A binder for this site on a DNA integration/recombination/inversion protein from Bacilli faces a mixed chemical problem. On a mostly helical surface, nonpolar valine, isoleucine and proline side chains lie among arginines, glutamates and a histidine. The binder has to cover the nonpolar groups while leaving the neighboring charges either paired or exposed to water.

Target sequence: MRRKKGVYKGRPLLYSPNAKDPQKRVIYHRVVEMLEEGKAISKIAKEVNITRQTVYRIKHDKGLS

Starting minibinder, 83 residues: SSAKEILAEAIKRKLEENPDKPAEVFVETIARYMPDDPELQEKMKKALKTNPEFRKIAEKGVKELDKIDPIEVALQLMEIVES

A model of the two together, with the target as the first chain:
Amino acid sequence: MRRKKGVYKGRPLLYSPNAKDPQKRVIYHRVVEMLEEGKAISKIAKEVNITRQTVYRIKHDKGLS
Amino acid sequence: SSAKEILAEAIKRKLEENPDKPAEVFVETIARYMPDDPELQEKMKKALKTNPEFRKIAEKGVKELDKIDPIEVALQLMEIVES
Repeated sequence: MRRKKGVYKGRPLLYSPNAKDPQKRVIYHRVVEMLEEGKAISKIAKEVNITRQTVYRIKHDKGLS
Repeated sequence: SSAKEILAEAIKRKLEENPDKPAEVFVETIARYMPDDPELQEKMKKALKTNPEFRKIAEKGVKELDKIDPIEVALQLMEIVES
């Protein structure tokens, strides 16, 4: 998905457990799973094809520090 | 990997951990990844035990996992319990 014009790239379609897009919910839960397994941020980002920044945001949102 | 590949791979991993209960694994994995609230999660788990149509769809989905889109099957299952 391309970003909306004139909007900061922290976009309203964030990965979350209650995202309206079911594909985003699947990715969120898989990222949380890999974080709980202790996998490196960079490996998680590559596996699910999202940015490291997005993985960090998911980690902090879930409270996994 | 795409979201459908991620879900299919998650189901396959869980099947390896519990190969004796494939329909249960399929539904439990979907209920973990797809619903947006805990009430829907519990309805899906109950429906596997109480709704023959739901169970047949789940059994076919896990049997044909390599041939189907598990997100589409999950949406079908969620629709049954939401109706």

In the starting complex, the binder's first helix lays Ala3 and Ile6 against target Val26 and its neighbors. Binder Arg13, Arg32 and Tyr33 converge on target Glu33, while the fifth helix meets target Pro22 and Gln23. All structures and effects here come from computed predictions, not from measurements. Each mutant is made from, and compared with, the best design so far, called the incumbent.

## Mutant 1: Arg32→Ser

The predicted effect of Arg32→Ser on binding is strongly unfavorable. In the incumbent, Arg32 on the binder's second helix forms a salt bridge with target Glu33. Serine is short and uncharged, and the mutant has no reliable placement on the target. Loss of the charge, the long side chain or both may be responsible.

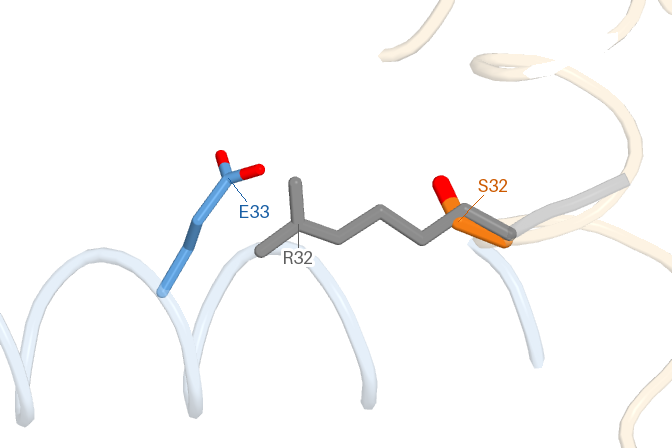
Arg32→Ser is overlaid on the incumbent's pose, with the old side chain in gray, the new one in orange and target Glu33 in blue. Throughout, dashed lines are the polar contacts of just the one model drawn; the text goes by what most predictions agree on, which may be fewer bonds.

## Mutant 2: Arg32→Asn

Carrying Arg32→Asn, the binder is predicted to attach less firmly. The salt bridge to target Glu33 gives way to a glancing contact with target His29. The penalty is smaller than with serine, but this short, neutral amide apparently cannot replace what arginine supplies.

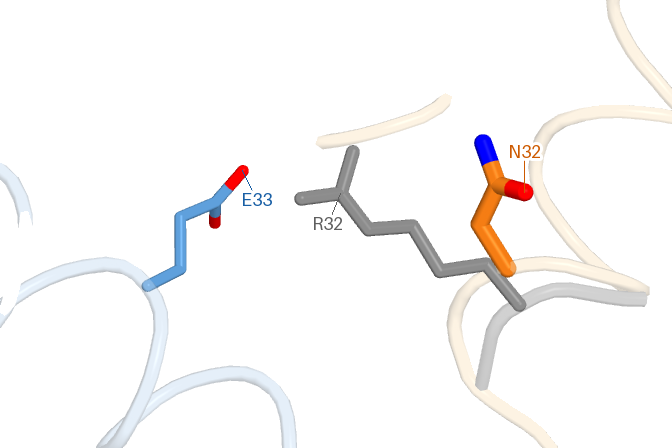
Arg32→Asn is shown with target Glu33.

## Mutant 3: Ser1→Ile and Ala3→Leu

For Ser1→Ile with Ala3→Leu, the computed verdict on binding is strongly unfavorable. Binder Ser1 makes a backbone-to-backbone hydrogen bond with target Glu47, and Ala3 rests against target Gln23, Val26 and Ile27. The mutant finds no dependable binding position. Leucine may be too large for the space alanine occupies, although the two mutations are not separated.

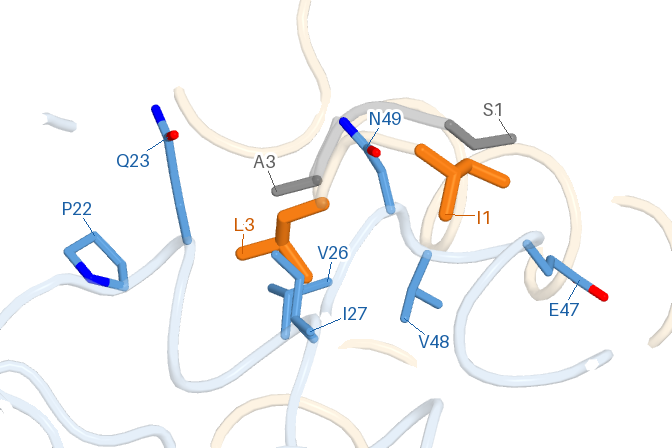
Ser1→Ile and Ala3→Leu are overlaid on the incumbent's pose near target Gln23, Val26, Ile27 and Glu47.

## Mutant 4: Ala3→Glu and Arg13→His

One would expect the mutant with Ala3→Glu and Arg13→His to bind far more weakly than the incumbent. Arg13, on the binder's first helix, pairs with target Glu33 while lying near the like charge of target Arg30. Histidine is shorter and mostly neutral, and glutamate at position 3 brings a charge toward target Val26 and Ile27. Either could explain why the complex becomes uncertain.

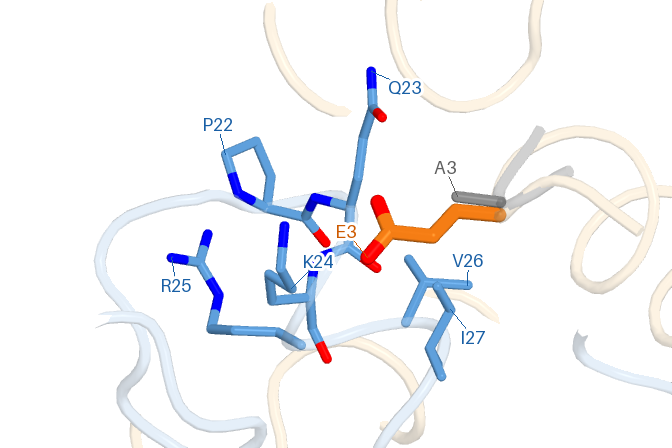
Ala3→Glu is overlaid on the incumbent's pose near target Gln23, Val26 and Ile27.

## Mutant 5: Ala3→Ile

Introducing Ala3→Ile gives much looser predicted binding. Alanine's fit against target Gln23, Val26 and Ile27 is replaced by no well-defined arrangement. Because this mutation stands alone, it suggests that the space suits a methyl group and cannot take a bulky branched side chain, even a nonpolar one.

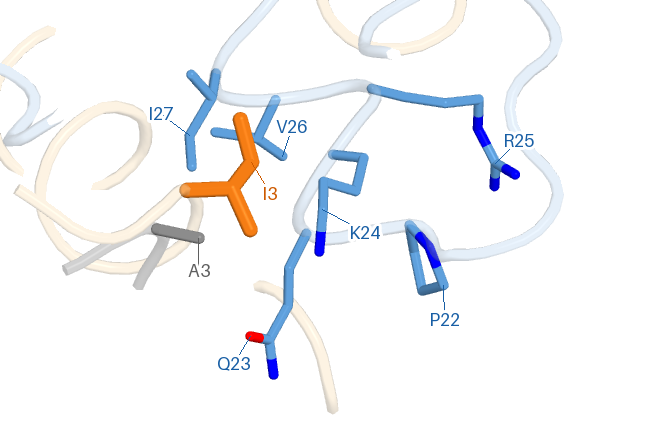
Ala3→Ile is set onto the incumbent's pose beside target Gln23, Val26 and Ile27.

## Mutant 6: Ala3→Ile and Arg13→Phe

Ala3→Ile with Arg13→Phe is predicted to make a much looser binder. Phenylalanine cannot form arginine's salt bridge with target Glu33, and the mutant cannot be placed with confidence. Isoleucine at position 3 is already very damaging alone, so the result shows only that phenylalanine does not rescue it.

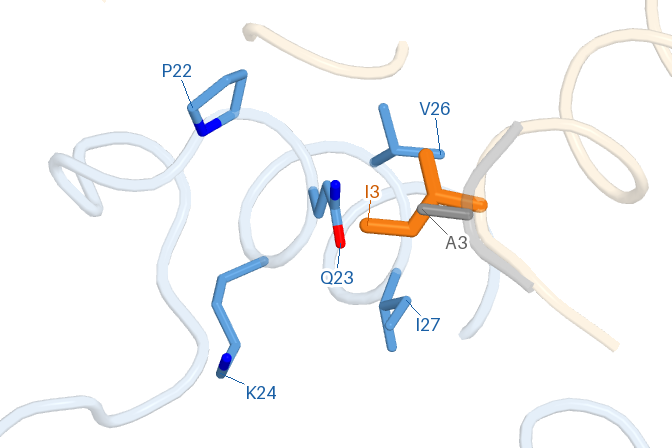
Ala3→Ile from this pair is overlaid on the incumbent's pose near target Gln23, Val26 and Ile27.

## Mutant 7: Arg13→Gln

The computed effect of Arg13→Gln on binding is strongly unfavorable. Glutamine removes the like-charge approach to target Arg30, but also the ionic pairing with target Glu33, and no convincing complex remains. On balance, arginine appears to contribute more here than the nearby repulsion costs.

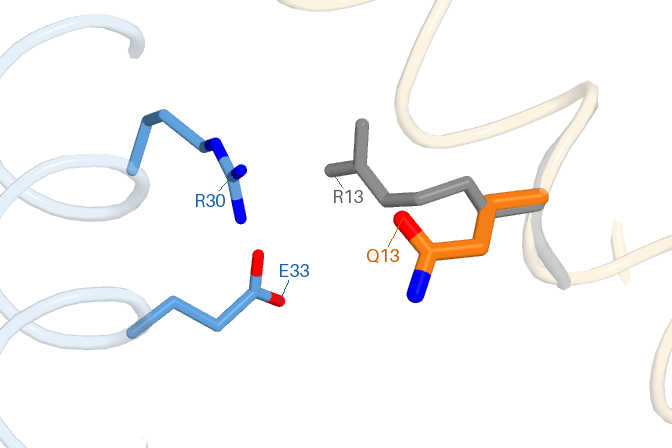
Arg13→Gln is overlaid on the incumbent's pose with target Arg30 and Glu33.

## Mutant 8: Tyr33→Arg

With Tyr33→Arg, the binder is expected to attach far less firmly. Tyr33, on the binder's second helix, lies against target Val26, His29, Arg30 and Glu33 and hydrogen bonds to that glutamate. Arginine could in principle pair with the glutamate, yet the mutant's position is unresolved. The missing ring and a new positive charge near target Arg30 are plausible causes.

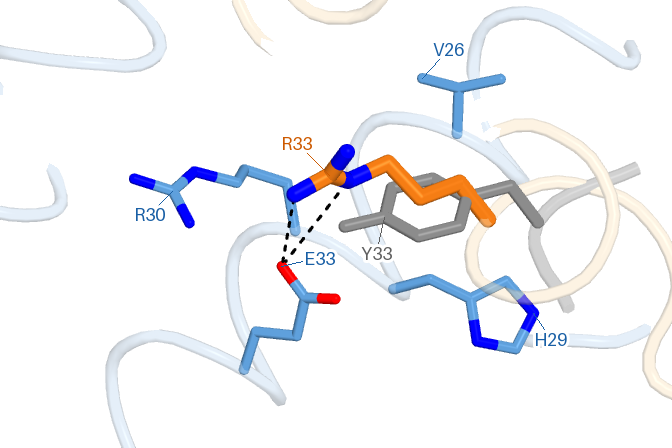
Tyr33→Arg is shown with target Val26, His29, Arg30 and Glu33.

## Mutant 9: Tyr33→Asp

For Tyr33→Asp, the predicted binding verdict is strongly unfavorable. Aspartate is too short to cover the surface that tyrosine spans and brings a negative charge toward target Glu33. Neither charge yields a reliable complex at this position, which suggests that the broad, neutral ring matters.

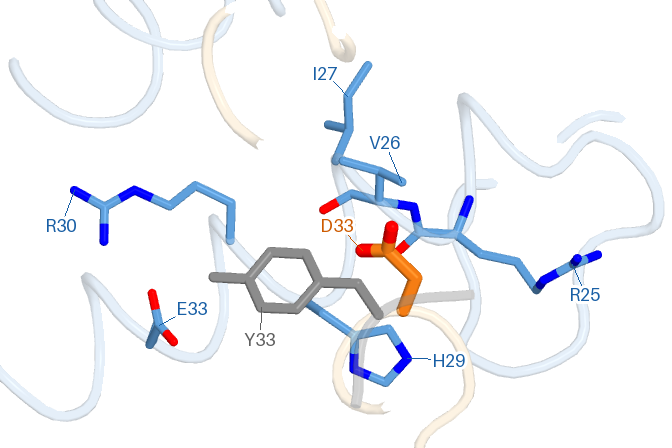
Tyr33→Asp is overlaid on the incumbent's pose near target Val26, His29, Arg30 and Glu33.

## Mutant 10: Leu7→His and Pro35→Glu

The mutant with Leu7→His and Pro35→Glu is expected to bind much more weakly. Binder Leu7, in the first helix, only grazes target Val26, and binder Pro35, in a loop, brushes target Pro17 and Arg25. Such light contacts do not readily explain the loss of a defined complex, and neither mutation can be singled out.

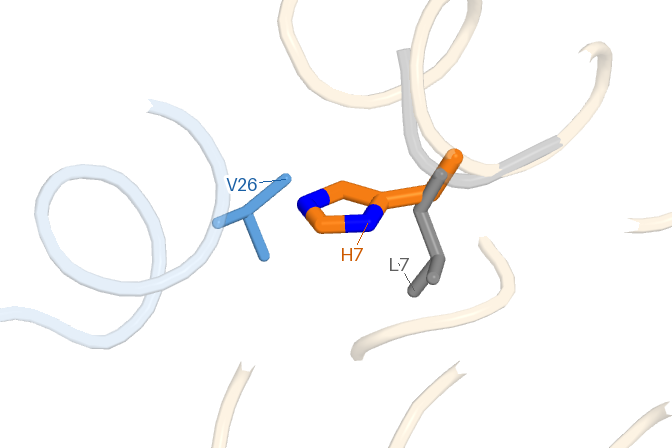
Leu7→His is overlaid on the incumbent's pose beside target Val26.

## Mutant 11: Arg13→Tyr

Introducing Arg13→Tyr leads to far looser modelled binding. The incumbent's salt bridge from this position to target Glu33 is no longer possible, and the docking becomes uncertain. Tyrosine, like glutamine, can donate a hydrogen bond, but that seems a poor substitute for a positive charge.

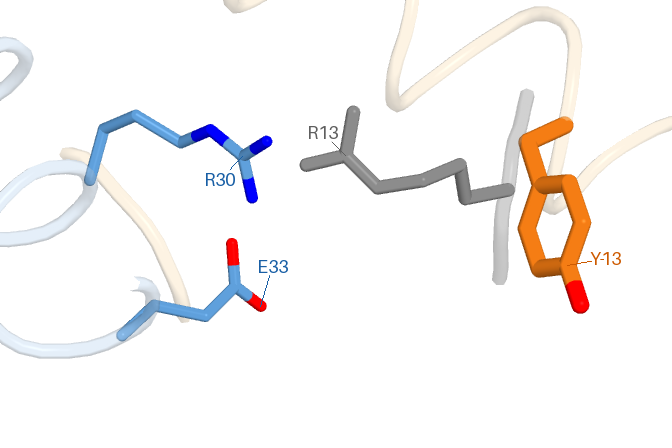
Arg13→Tyr is shown with target Arg30 and Glu33.

## Mutant 12: Leu75→Ala and Met78→Ile

Leu75→Ala with Met78→Ile is predicted to yield a much looser binder. On the binder's fifth helix, Leu75 sits against target Pro22 and Met78 just reaches target Arg25. Neither replacement keeps a consistent contact. Losing nonpolar cover over the proline is a reasonable explanation, though the change at position 78 may share the cost.

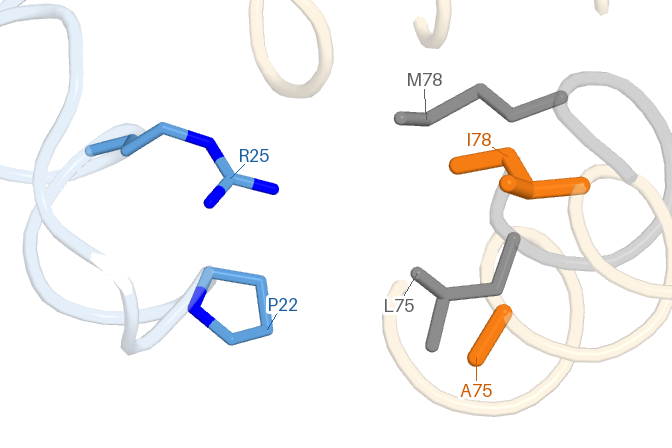
Leu75→Ala and Met78→Ile are shown with target Pro22 and Arg25.

## Mutant 13: Leu7→Trp

The modelled effect of Leu7→Trp on binding is strongly unfavorable. Leucine makes only marginal contact with target Val26, and with tryptophan the binder has no trustworthy placement. The large indole may crowd the interface or the binder's own helices, so a light contact need not mean spare room.

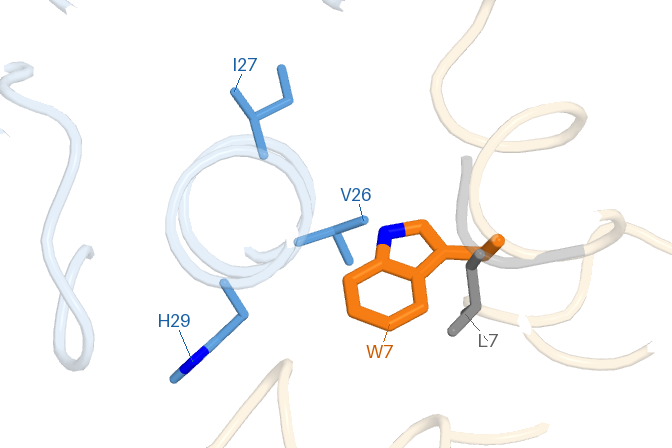
Leu7→Trp is overlaid on the incumbent's pose near target Val26, Ile27 and His29.

## Mutant 14: Ile71→Val

Carrying Ile71→Val, the binder is predicted to hold the target less firmly. Ile71, on the binder's fifth helix, presses against target Gln23, whereas valine only skims target Gln23 and Val26. Binder Met34 also shifts its packing from target Pro22 to Val26. Removing a single carbon appears enough to loosen the local fit.

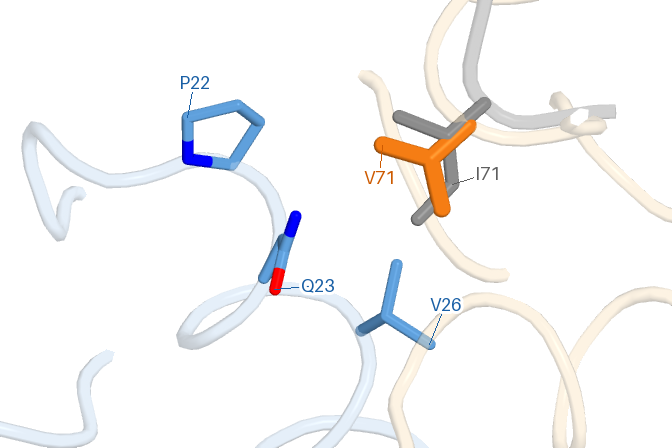
Ile71→Val is shown with target Pro22, Gln23 and Val26.

## Mutant 15: Ser1→Gly and Ala3→Pro

For Ser1→Gly with Ala3→Pro, the computed binding verdict is strongly unfavorable. The complex is too uncertain to show whether the hydrogen bond to target Glu47 or the packing around target Val26 survives. Glycine adds flexibility, while proline restricts the backbone and lacks an amide hydrogen, so either could disturb the start of the first helix.

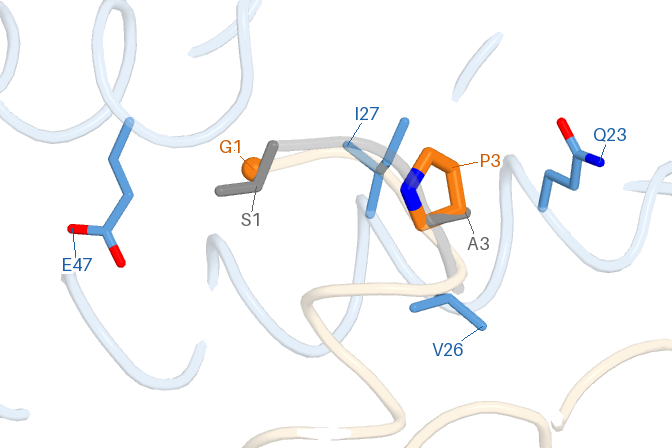
Ser1→Gly and Ala3→Pro are shown with target Gln23, Val26, Ile27 and Glu47.

## Mutant 16: Arg13→Lys and Arg32→Phe

One would expect the mutant with Arg13→Lys and Arg32→Phe to bind about as tightly as the incumbent. Both arginine salt bridges to target Glu33 disappear: Lys13 has no lasting contact, and Phe32 lightly touches target His29 and Glu33. Binder Leu7 and Met34 gain packing against target Val26, Ile6 loses target Val48, and the backbone hydrogen bond to target Arg25 passes from binder Met34 to Pro35.

The new packing may offset the losses, and lysine preserves the charge at position 13. These salt bridges are therefore not indispensable, and their loss alone may not explain the earlier results. The starting design remains the incumbent.

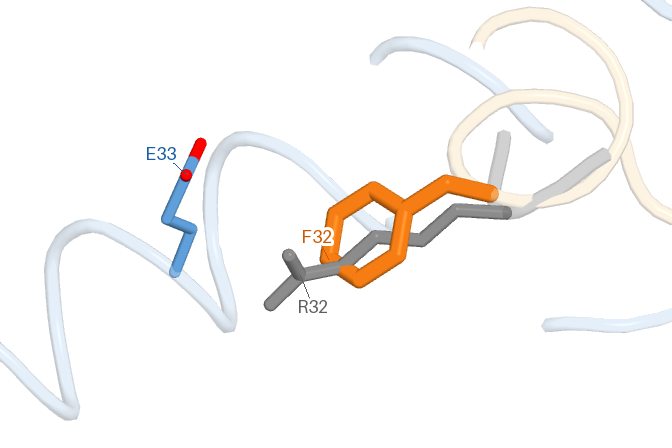
Arg32→Phe is shown with target Glu33.

## Mutant 17: Leu7→Trp and Tyr33→Met

Introducing Leu7→Trp with Tyr33→Met gives much looser predicted binding. Methionine lacks both tyrosine's ring and the hydroxyl suited to target Glu33, and no clear binding arrangement emerges. Tryptophan near target Val26 is very costly on its own, so methionine cannot be judged separately.

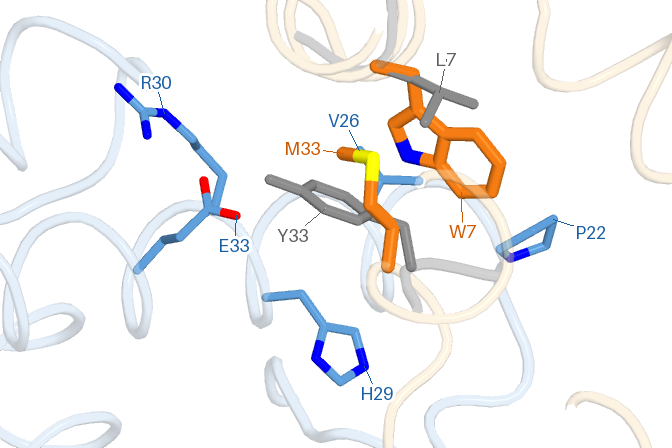
Leu7→Trp and Tyr33→Met are overlaid on the incumbent's pose near target Val26, His29, Arg30 and Glu33.

## Mutant 18: Pro38→Lys and Phe54→Ala

Pro38→Lys with Phe54→Ala is predicted to make a tighter binder. These positions lie in the binder's third and fourth helices, and neither keeps contact with the target before or after. Elsewhere, binder Met34 gains packing against target Val26, while Pro35 takes over its backbone hydrogen bond to target Arg25 and settles against target His29. Binder Tyr33 loses its packing with target Val26 and His29.

The effect is probably indirect, through an adjustment of the binder's fold, and cannot be assigned to either mutation. Both are carried forward in the new incumbent.

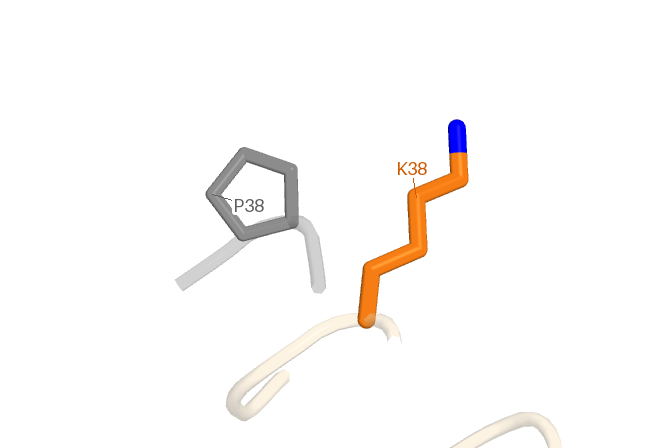
Pro38→Lys is shown, with no target residue near enough to be drawn.

## Mutant 19: Pro35→Thr

The predicted effect of Pro35→Thr on binding is favorable. In the incumbent, this loop proline contacts target His29 and hydrogen bonds through its backbone to target Arg25, whereas threonine only brushes the histidine. However, binder Met34 recovers its backbone bond to target Arg25, Tyr33 gains one to target His29, and Arg13 re-establishes its salt bridge with target Glu33. Binder Arg32 loses its bridge to that glutamate, and Met34 leaves target Val26.

Replacing the rigid proline may let the adjacent backbone align better with the target's polar groups. The mutation is kept.

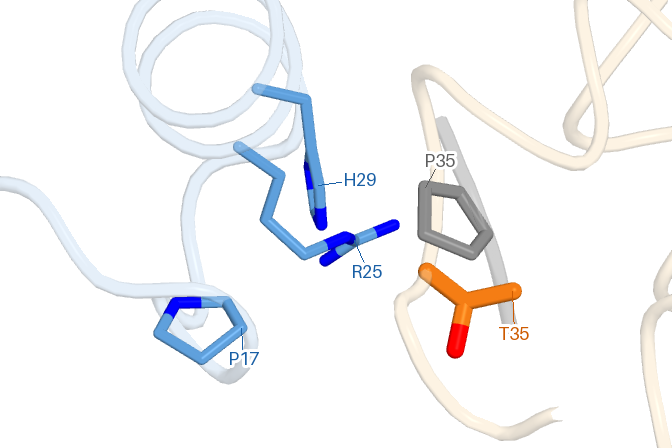
Pro35→Thr is shown with target Pro17, Arg25 and His29.

## The final design and the target's preferences

The best design is mutant 19, which combines Pro35→Thr, Pro38→Lys and Phe54→Ala. It is predicted to bind far better than the starting design, and its interface is modelled with confidence.

Final sequence: SSAKEILAEAIKRKLEENPDKPAEVFVETIARYMTDDKELQEKMKKALKTNPEARKIAEKGVKELDKIDPIEVALQLMEIVES

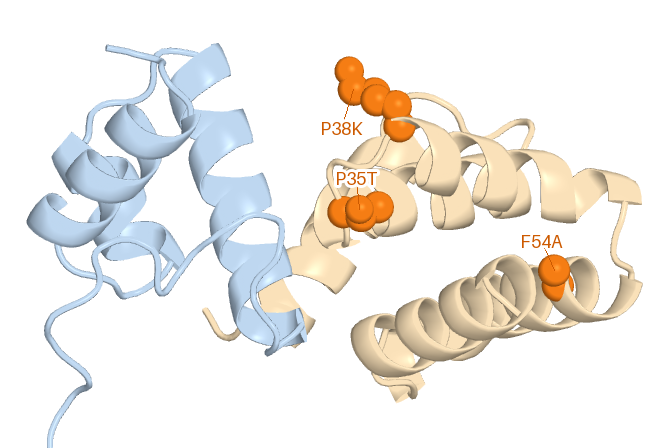
The whole final complex is shown with the target in pale blue, the binder in pale orange and the side chains of binder Thr35, Lys38 and Ala54 as orange spheres.

The predictions favor closely fitted nonpolar side chains around target Val26. On the binder's first helix, this means a small Ala3 beside aliphatic Ile6 and Leu7, with the backbone of Ser1 bonded to target Glu47. On the fifth helix, Ile71 covers target Pro22, Gln23 and Val26, and Leu75 adds contact with the proline.

Around target Glu33, they favor positive charge and a hydrogen-bonding aromatic ring. Binder Arg13 and Lys14 supply the final salt bridges, while Tyr33 bonds to the glutamate and lies against target Arg30. The exact pairing can vary, since the final design does without the bridge from Arg32. Target His29 and Arg25 are met by backbone hydrogen bonds from binder Tyr33 and Met34, with threonine preferred to proline at position 35. Changes away from the interface can also help, as the pair at positions 38 and 54 suggests.

The predictions argue against added bulk at binder positions 3 and 7, neutral replacements at 13, small polar residues at 32, charged residues at 33, and shorter side chains where the fifth helix meets the target.